# Minibinder edits against a Melioribacter LUD domain-containing protein

The target is a LUD domain-containing protein from Melioribacter.

Target sequence: MMKSKEELLKEFIGKAKAACANVISVAGDPSSIKTALQKITEGENEILVSNPGIIERSFFEQIFDDAKYLKNFDKGKLRNAKTGITPAVCGIASAGSVIVPISDDLTSYISMLVRNHIVILDGNKIVSRPRELFDEENIFLQGSYSIITGPSATADMGPLVRGVHGPGKLHIIVTEGL

Starting binder: DKVSVKFFPDPDPKSPIHELFLNLPPDITAEEMEELIREFKKDMKKYSGIHGPELADMLVLFRLILRRLRSQ

Computed backbone of the complex, before any changes:
Amino acid sequence: MMKSKEELLKEFIGKAKAACANVISVAGDPSSIKTALQKITEGENEILVSNPGIIERSFFEQIFDDAKYLKNFDKGKLRNAKTGITPAVCGIASAGSVIVPISDDLTSYISMLVRNHIVILDGNKIVSRPRELFDEENIFLQGSYSIITGPSATADMGPLVRGVHGPGKLHIIVTEGL
Amino acid sequence: DKVSVKFFPDPDPKSPIHELFLNLPPDITAEEMEELIREFKKDMKKYSGIHGPELADMLVLFRLILRRLRSQ
Repeated sequence: MMKSKEELLKEFIGKAKAACANVISVAGDPSSIKTALQKITEGENEILVSNPGIIERSFFEQIFDDAKYLKNFDKGKLRNAKTGITPAVCGIASAGSVIVPISDDLTSYISMLVRNHIVILDGNKIVSRPRELFDEENIFLQGSYSIITGPSATADMGPLVRGVHGPGKLHIIVTEGL
Repeated sequence: DKVSVKFFPDPDPKSPIHELFLNLPPDITAEEMEELIREFKKDMKKYSGIHGPELADMLVLFRLILRRLRSQ
């Protein structure tokens, strides 16, 4: 018998929190997502945002309509941003992992080099285990992906070094749709 | 693009992985998938000598992909 979406979501949240990610659940409307983002990013003036084809364009624009959201890859300016936002294609409940497509440079930079990474995950897009990503008709993960399980565990190396090997903080906003 | 899997290492030996980069181009061959599996197993041993349940299940995923490629 297959696990219900509610069971998968509960397991995912528990495992992601155990991996030291900050996880919140929100309703899937733009206003609810904006409220969560505003709380997490309070006081920040420049926030990187990428959308590698996951969030529908008009929905994305309703959420990220503030000038503080930097949506373009500019190598000279990216090093100063502390926070970056990416969507995930899905989550893996067994480990609390999120899968982020990284086929563009901005998303790759965010997933690897920012101090605070915020992942927007559709709560309906959670599989139980990695093997369930297999699809006999299509290879689900064709392309380039980052599979992220919690923030970097290098806190003992200090705040700046913590972000060098991956984000020092990971926030996962689980939504009721994207 | 080259078939690859790459661990982004976490210096904490208790952390199994922080980040796993995976590149599977649409024209991947069975031979390339075999090499990916060999490198993945080598990298798992290099970092911790442990195979967490998630990493073990990733091997199952990769072997399922290989089986599909061989059946073409």

All structures and binding effects here are computed rather than measured, so they may be mistaken.

## Round 1: tyrosine in place of Pro11, glutamine in place of His18, phenylalanine in place of Ile28

The modelled interface deteriorates sharply, and the binder cannot be placed reliably. In the baseline, His18 on the binder's second strand rests against target Pro151 and Ser152 and hydrogen-bonds to the nearby backbone. Pro11 and Ile28 lie in loops without lasting target contacts. No edit can be blamed individually, and the starting design remains the baseline.

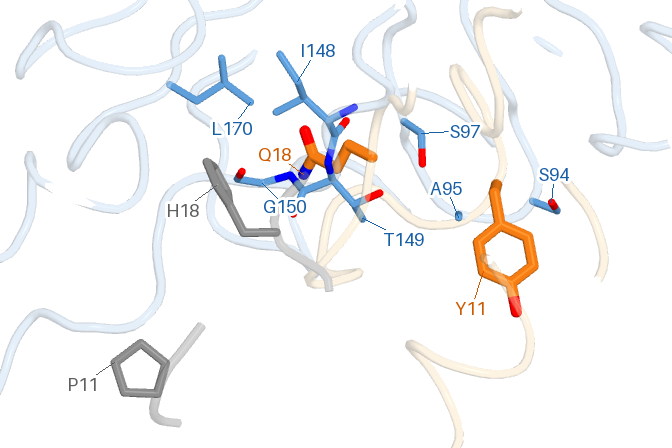
Glutamine in place of His18 and tyrosine in place of Pro11, overlaid on the earlier pose near target Ser94, Thr149 and Gly150, with old side chains gray, new ones orange and target residues blue. In every panel, a dashed line is a polar contact in that particular model; a bond that most other predictions lack is treated as absent in the text.

## Round 2: tryptophan in place of Asp57

The modelled interface deteriorates, so aspartate stays. From the binder's second helix, Asp57 forms salt bridges with target Arg129 and Arg131 and a hydrogen bond to the Arg131 backbone. Tryptophan gives these up, reaching target Ile92 and Leu133 and bonding to the Ser128 backbone instead. The added hydrophobic contact apparently cannot replace a negative charge beside the arginines.

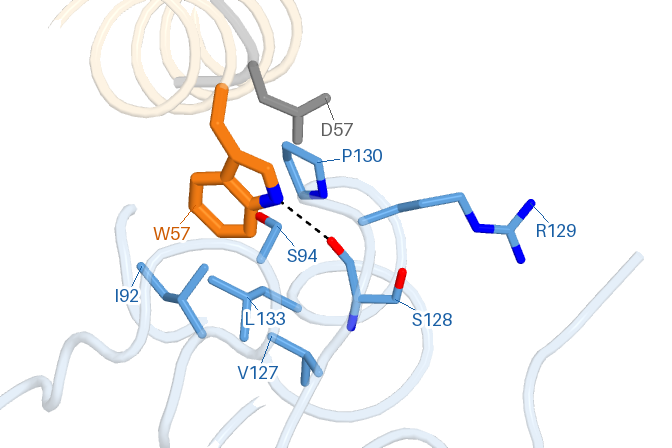
Tryptophan in place of Asp57, with target Ile92, Arg129, Pro130 and Leu133.

## Round 3: tyrosine in place of Leu61

This edit improves the modelled interface and enters the baseline. Leu61, on the second helix, lies against target Pro130, Leu133 and Phe134. Tyrosine keeps the Leu133 and Phe134 contacts, while binder Ile65 gains one with target Phe140. The larger aromatic side chain plausibly fills this hydrophobic patch better.

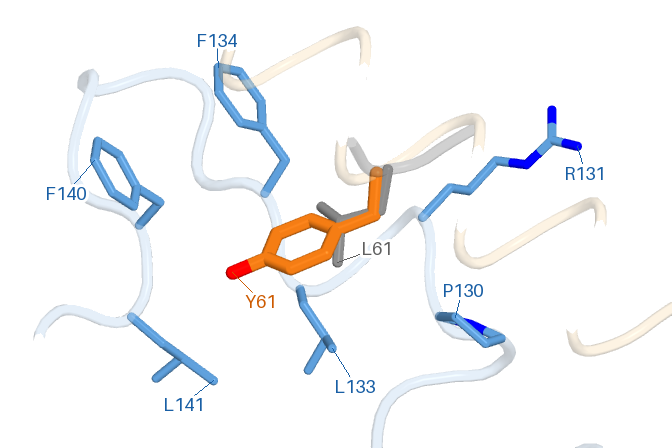
Tyrosine in place of Leu61, with target Pro130, Leu133, Phe134 and Phe140.

## Round 4: glycine in place of His18

The modelled interface deteriorates severely, leaving no dependable pose, and the edit is dropped. Glycine could still pair with the backbone of target Thr149, but it has no side chain to lay against Pro151 and Ser152. That loss, or added strand flexibility, may be too costly in this baseline.

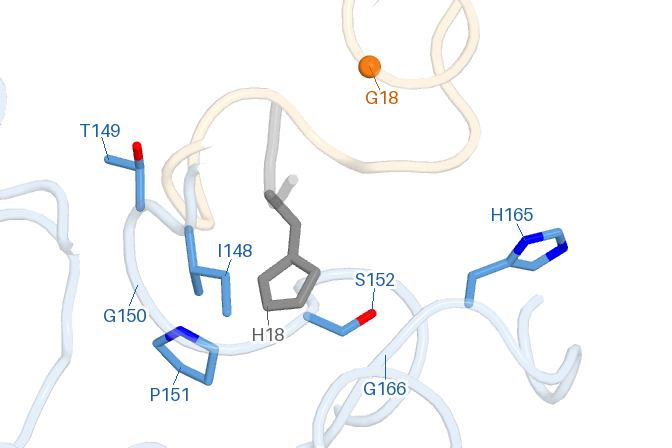
Glycine in place of His18, overlaid on the earlier pose beside target Thr149, Pro151 and Ser152.

## Round 5: tyrosine in place of Leu22

A large deterioration of the modelled interface follows, and the binder's position becomes uncertain. Leu22, on the second strand, pairs with the backbone of target Tyr145 and touches Ile147. A bulkier ring may crowd the junction between the strands. Leucine is retained.

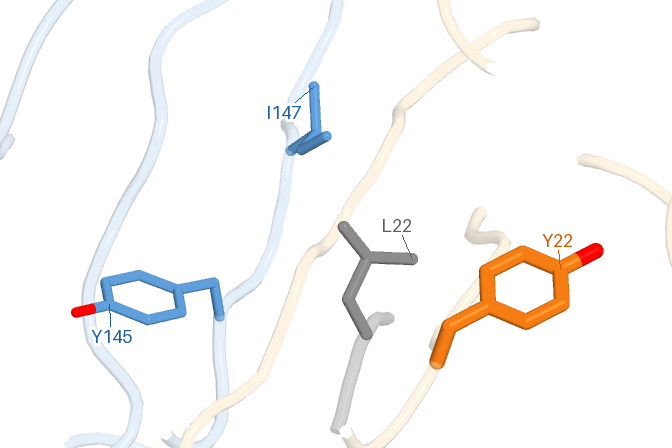
Tyrosine in place of Leu22, overlaid on the earlier pose beside target Tyr145 and Ile147.

## Round 6: leucine in place of Phe8, phenylalanine in place of Tyr61, glutamate in place of Ile65

Together these edits make the modelled interface deteriorate badly, with no trustworthy placement, and none is kept. Phe8, on the first strand, only grazes target His165, while Tyr61 and Ile65 cover target Leu133, Phe134 and Phe140. A charged glutamate seems ill suited to that oily surface, but its effect cannot be separated from the other edits.

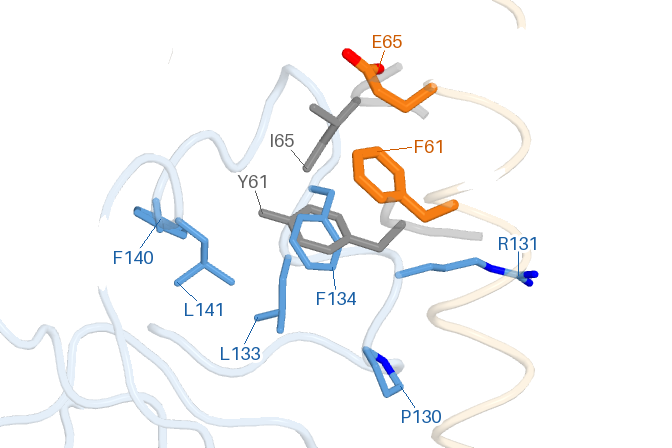
Phenylalanine in place of Tyr61 and glutamate in place of Ile65, with target Leu133, Phe134 and Phe140.

## Round 7: alanine in place of Pro9

The modelled interface deteriorates greatly, and no reliable pose emerges. Pro9, on the first strand, has no persistent target contact, so contacts do not explain the result. Its rigid ring may help shape the binder, and it stays.

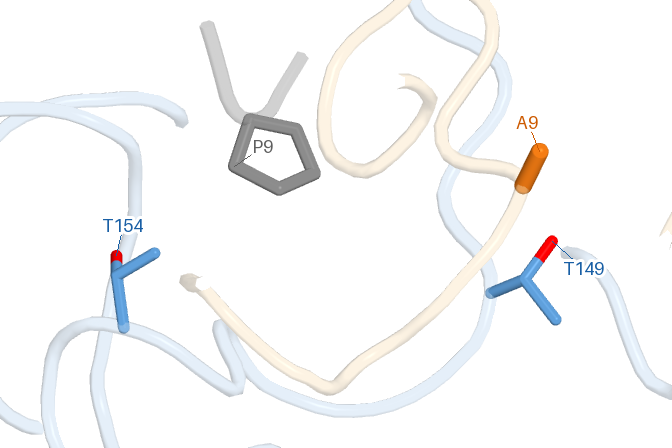
Alanine in place of Pro9, overlaid on the earlier pose near target Thr149 and Thr154.

## Round 8: isoleucine in place of Pro11, isoleucine in place of Leu24, serine in place of Asp57

The set is discarded after the modelled interface deteriorates steeply, leaving the docking unresolved. Serine cannot form Asp57's salt bridges with target Arg129 and Arg131, which is one possible cause. The loop edits could also matter: Leu24 bonds to the backbone of target Gly143, and Pro11, though without steady contact, may stiffen its loop.

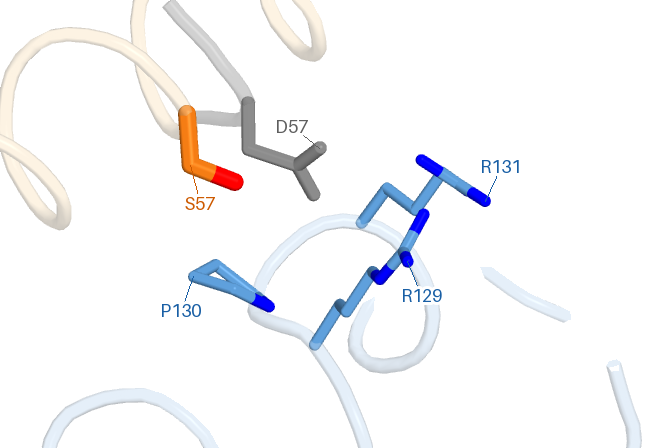
Serine in place of Asp57, with target Arg129, Pro130 and Arg131.

## Round 9: alanine in place of Leu64

Here the modelled interface deteriorates heavily, and the complex has no well-defined arrangement. Leu64 extends from the second helix onto target Phe134. Alanine is probably too short to cover that ring, and the baseline keeps leucine.

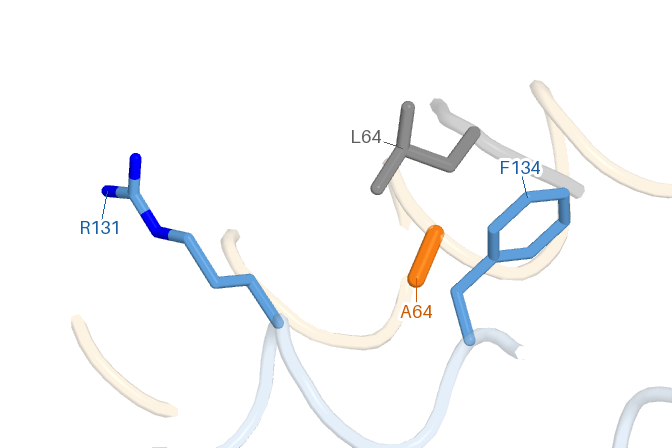
Alanine in place of Leu64, overlaid on the earlier pose beside target Arg131 and Phe134.

## Round 10: glutamate in place of Arg68

Reversing this charge brings a severe deterioration in the modelled interface, with no credible pose. Arg68, late in the second helix, leans on target Phe134 and hydrogen-bonds to Asn138. Glutamate is shorter, and its negative charge is likely a poorer partner for an aromatic face. Arginine remains.

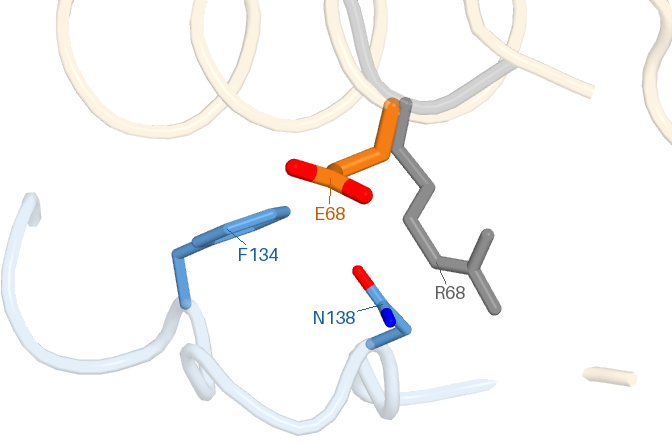
Glutamate in place of Arg68, overlaid on the earlier pose beside target Phe134 and Asn138.

## Round 11: valine in place of Tyr61

The modelled interface deteriorates substantially, so tyrosine stays. Valine touches target Arg131 and Phe134 but no longer reaches Leu133, and binder Val60 loses its contact with Arg131. New contacts between binder Asp10 and target Ala153 do not compensate. Since leucine and tyrosine both reach Leu133, valine seems too small for this site.

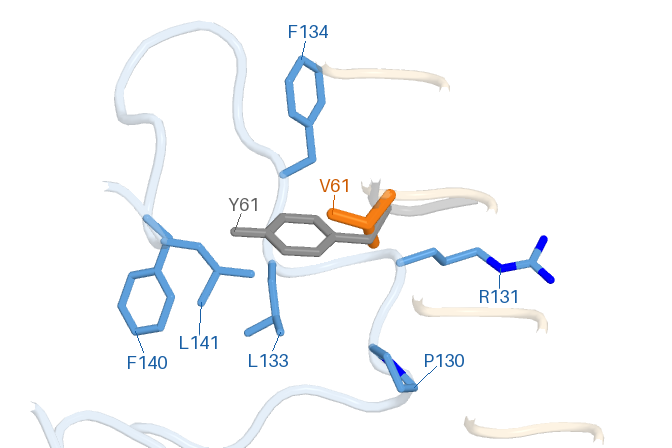
Valine in place of Tyr61, with target Arg131, Leu133 and Phe134.

## Round 12: arginine in place of Glu19, aspartate in place of Phe21, methionine in place of Leu64

With this combination the modelled interface improves, and all three edits join the baseline. On the second strand, Arg19 keeps glutamate's hydrogen bond to target Ser146, adds bonds to the side chain and backbone of Ser111, and trades contact with Ile148 for Met112. Asp21 gives up phenylalanine's contact with Met112 but bonds to Ser146 and touches Ile102. Met64 covers target Phe134, as leucine does. Polar partners for the serines are a plausible benefit, although no edit is tested alone.

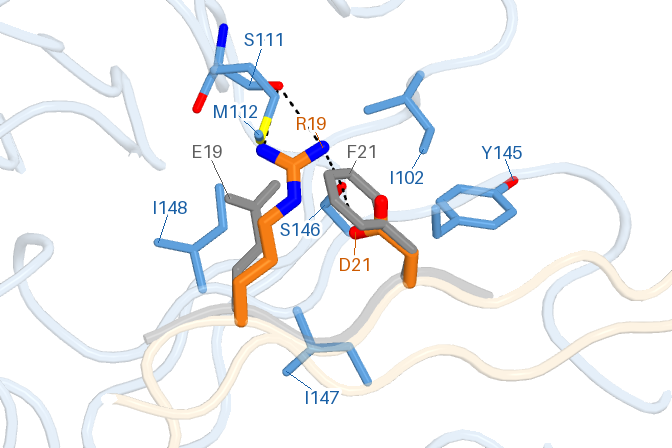
Arginine in place of Glu19 and aspartate in place of Phe21, with target Ile102, Ser111, Met112 and Ser146.

## Round 13: tyrosine in place of Met64

The modelled interface deteriorates, and methionine is kept. Tyrosine still meets target Phe134, but binder Leu24 loses contact with target Phe140, and binder Glu54 and Asp57 lose hydrogen bonds to target Ser94 and Arg131, respectively. The stiff ring may nudge the helix out of position where leucine or methionine can adapt.

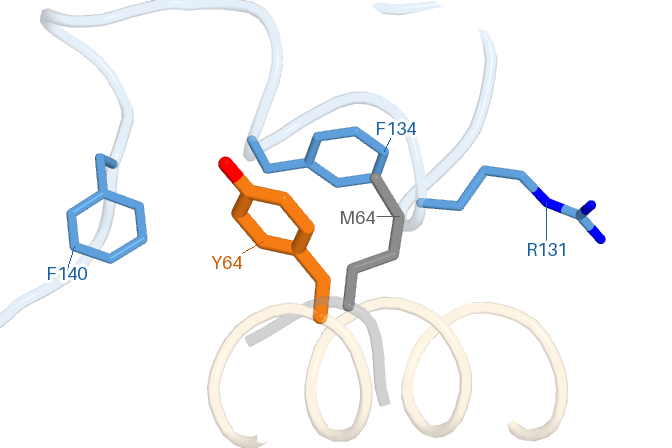
Tyrosine in place of Met64, with target Arg131, Phe134 and Phe140.

## Round 14: lysine in place of Gln72

The modelled interface is essentially unchanged, as is the baseline. Neither residue makes lasting target contact from the binder's C-terminus, which probably explains why the added charge matters little.

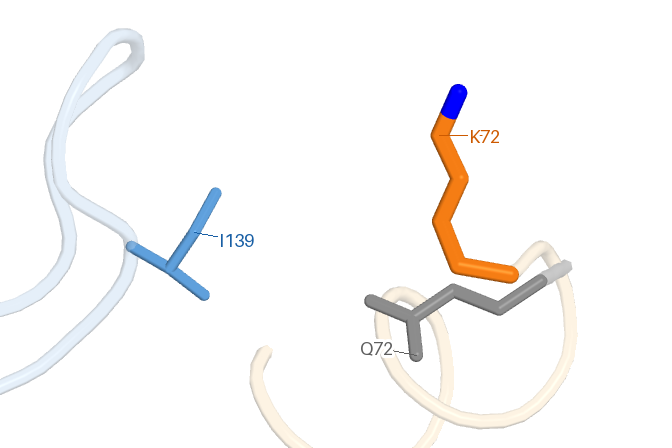
Lysine in place of Gln72, with target Ile139.

## Round 15: threonine in place of Arg19

This edit causes the modelled interface to deteriorate sharply and is not kept. Arginine's hydrogen bonds to target Ser111 and Ser146 disappear, and threonine only brushes Ile102, Met112, Tyr145 and Ser146. The binder shifts, and its His18 loses backbone pairing with target Thr149. Glutamate and arginine both bond to Ser146, suggesting that this position needs a longer polar side chain.

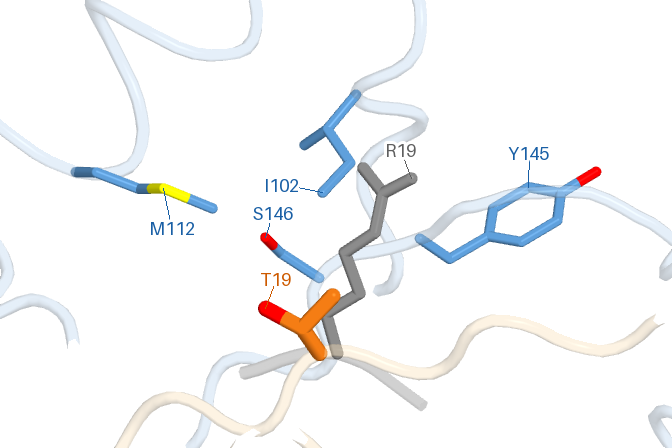
Threonine in place of Arg19, with the old binder overlaid on the new pose beside target Ile102, Met112, Tyr145 and Ser146.

## Round 16: glycine in place of His18

The modelled interface improves, and glycine enters the baseline. Gly18 keeps the backbone pairing with target Thr149 but loses histidine's contacts with Gly150, Pro151 and Ser152. In the preceding binder loop, Pro16 now meets target Ala19, and Ile17 meets target Ala19 and Cys20. Some contacts lapse elsewhere, including binder Phe8 against target Met112.

The same edit has the opposite effect in round 4, and the two baselines differ only by the round 12 edits. Those may anchor the strand well enough for glycine's flexibility to become useful, letting the loop settle against the target.

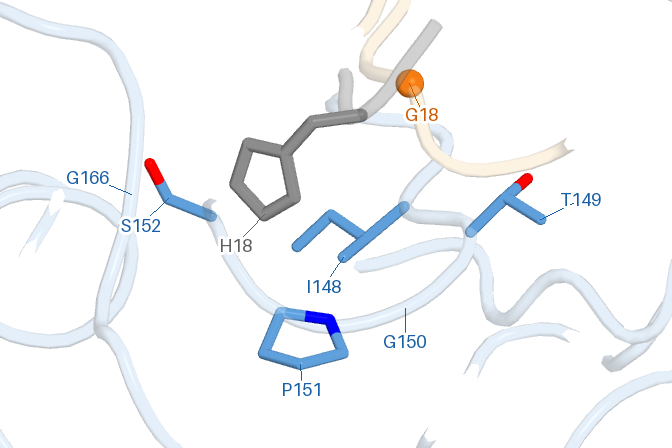
Glycine in place of His18, with target Thr149, Gly150, Pro151 and Ser152.

## The resulting design

The round 16 design is the best overall, carrying Gly18, Arg19, Asp21, Tyr61 and Met64. Its modelled interface is greatly improved over the start and is predicted with confidence.

Final binder: DKVSVKFFPDPDPKSPIGRLDLNLPPDITAEEMEELIREFKKDMKKYSGIHGPELADMLVYFRMILRRLRSQ

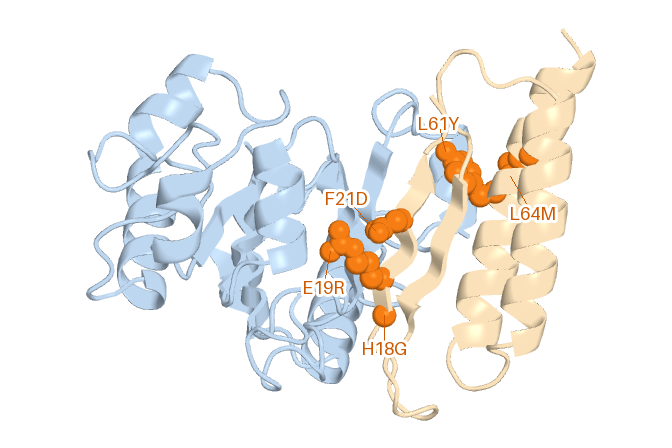
The whole final complex, with the target pale blue, the binder pale orange and side chains that differ from the start as orange spheres.

## What this target wants from a binder

The predictions favor a strand and a helix working together. Binder residues 18, 20, 22 and 24 pair with the backbone of target Thr149, Ile147, Tyr145 and Gly143, respectively. Along this strand, the models prefer leucine to tyrosine at 22 and a long polar residue at 19, where arginine reaches target Ser111 and Ser146. Aspartate at 21 also bonds to Ser146, though its separate value is untested. Glycine at 18 helps only with Arg19, Asp21 and Met64 present.

On the helix, they favor a negative charge at 57 beside target Arg129 and Arg131. The patch around target Leu133 and Phe134 suits tyrosine at 61, which in the final model also bonds to the backbone of target Leu141. A flexible hydrophobic residue at 64, isoleucine at 65 and arginine at 68 surround target Phe134.

The predictions argue against short side chains at binder positions 19, 61 and 64, bulky rings at 22, 57 and 64, and a negative charge at 68. They also favor keeping Pro9, even though it makes no steady contact with the target.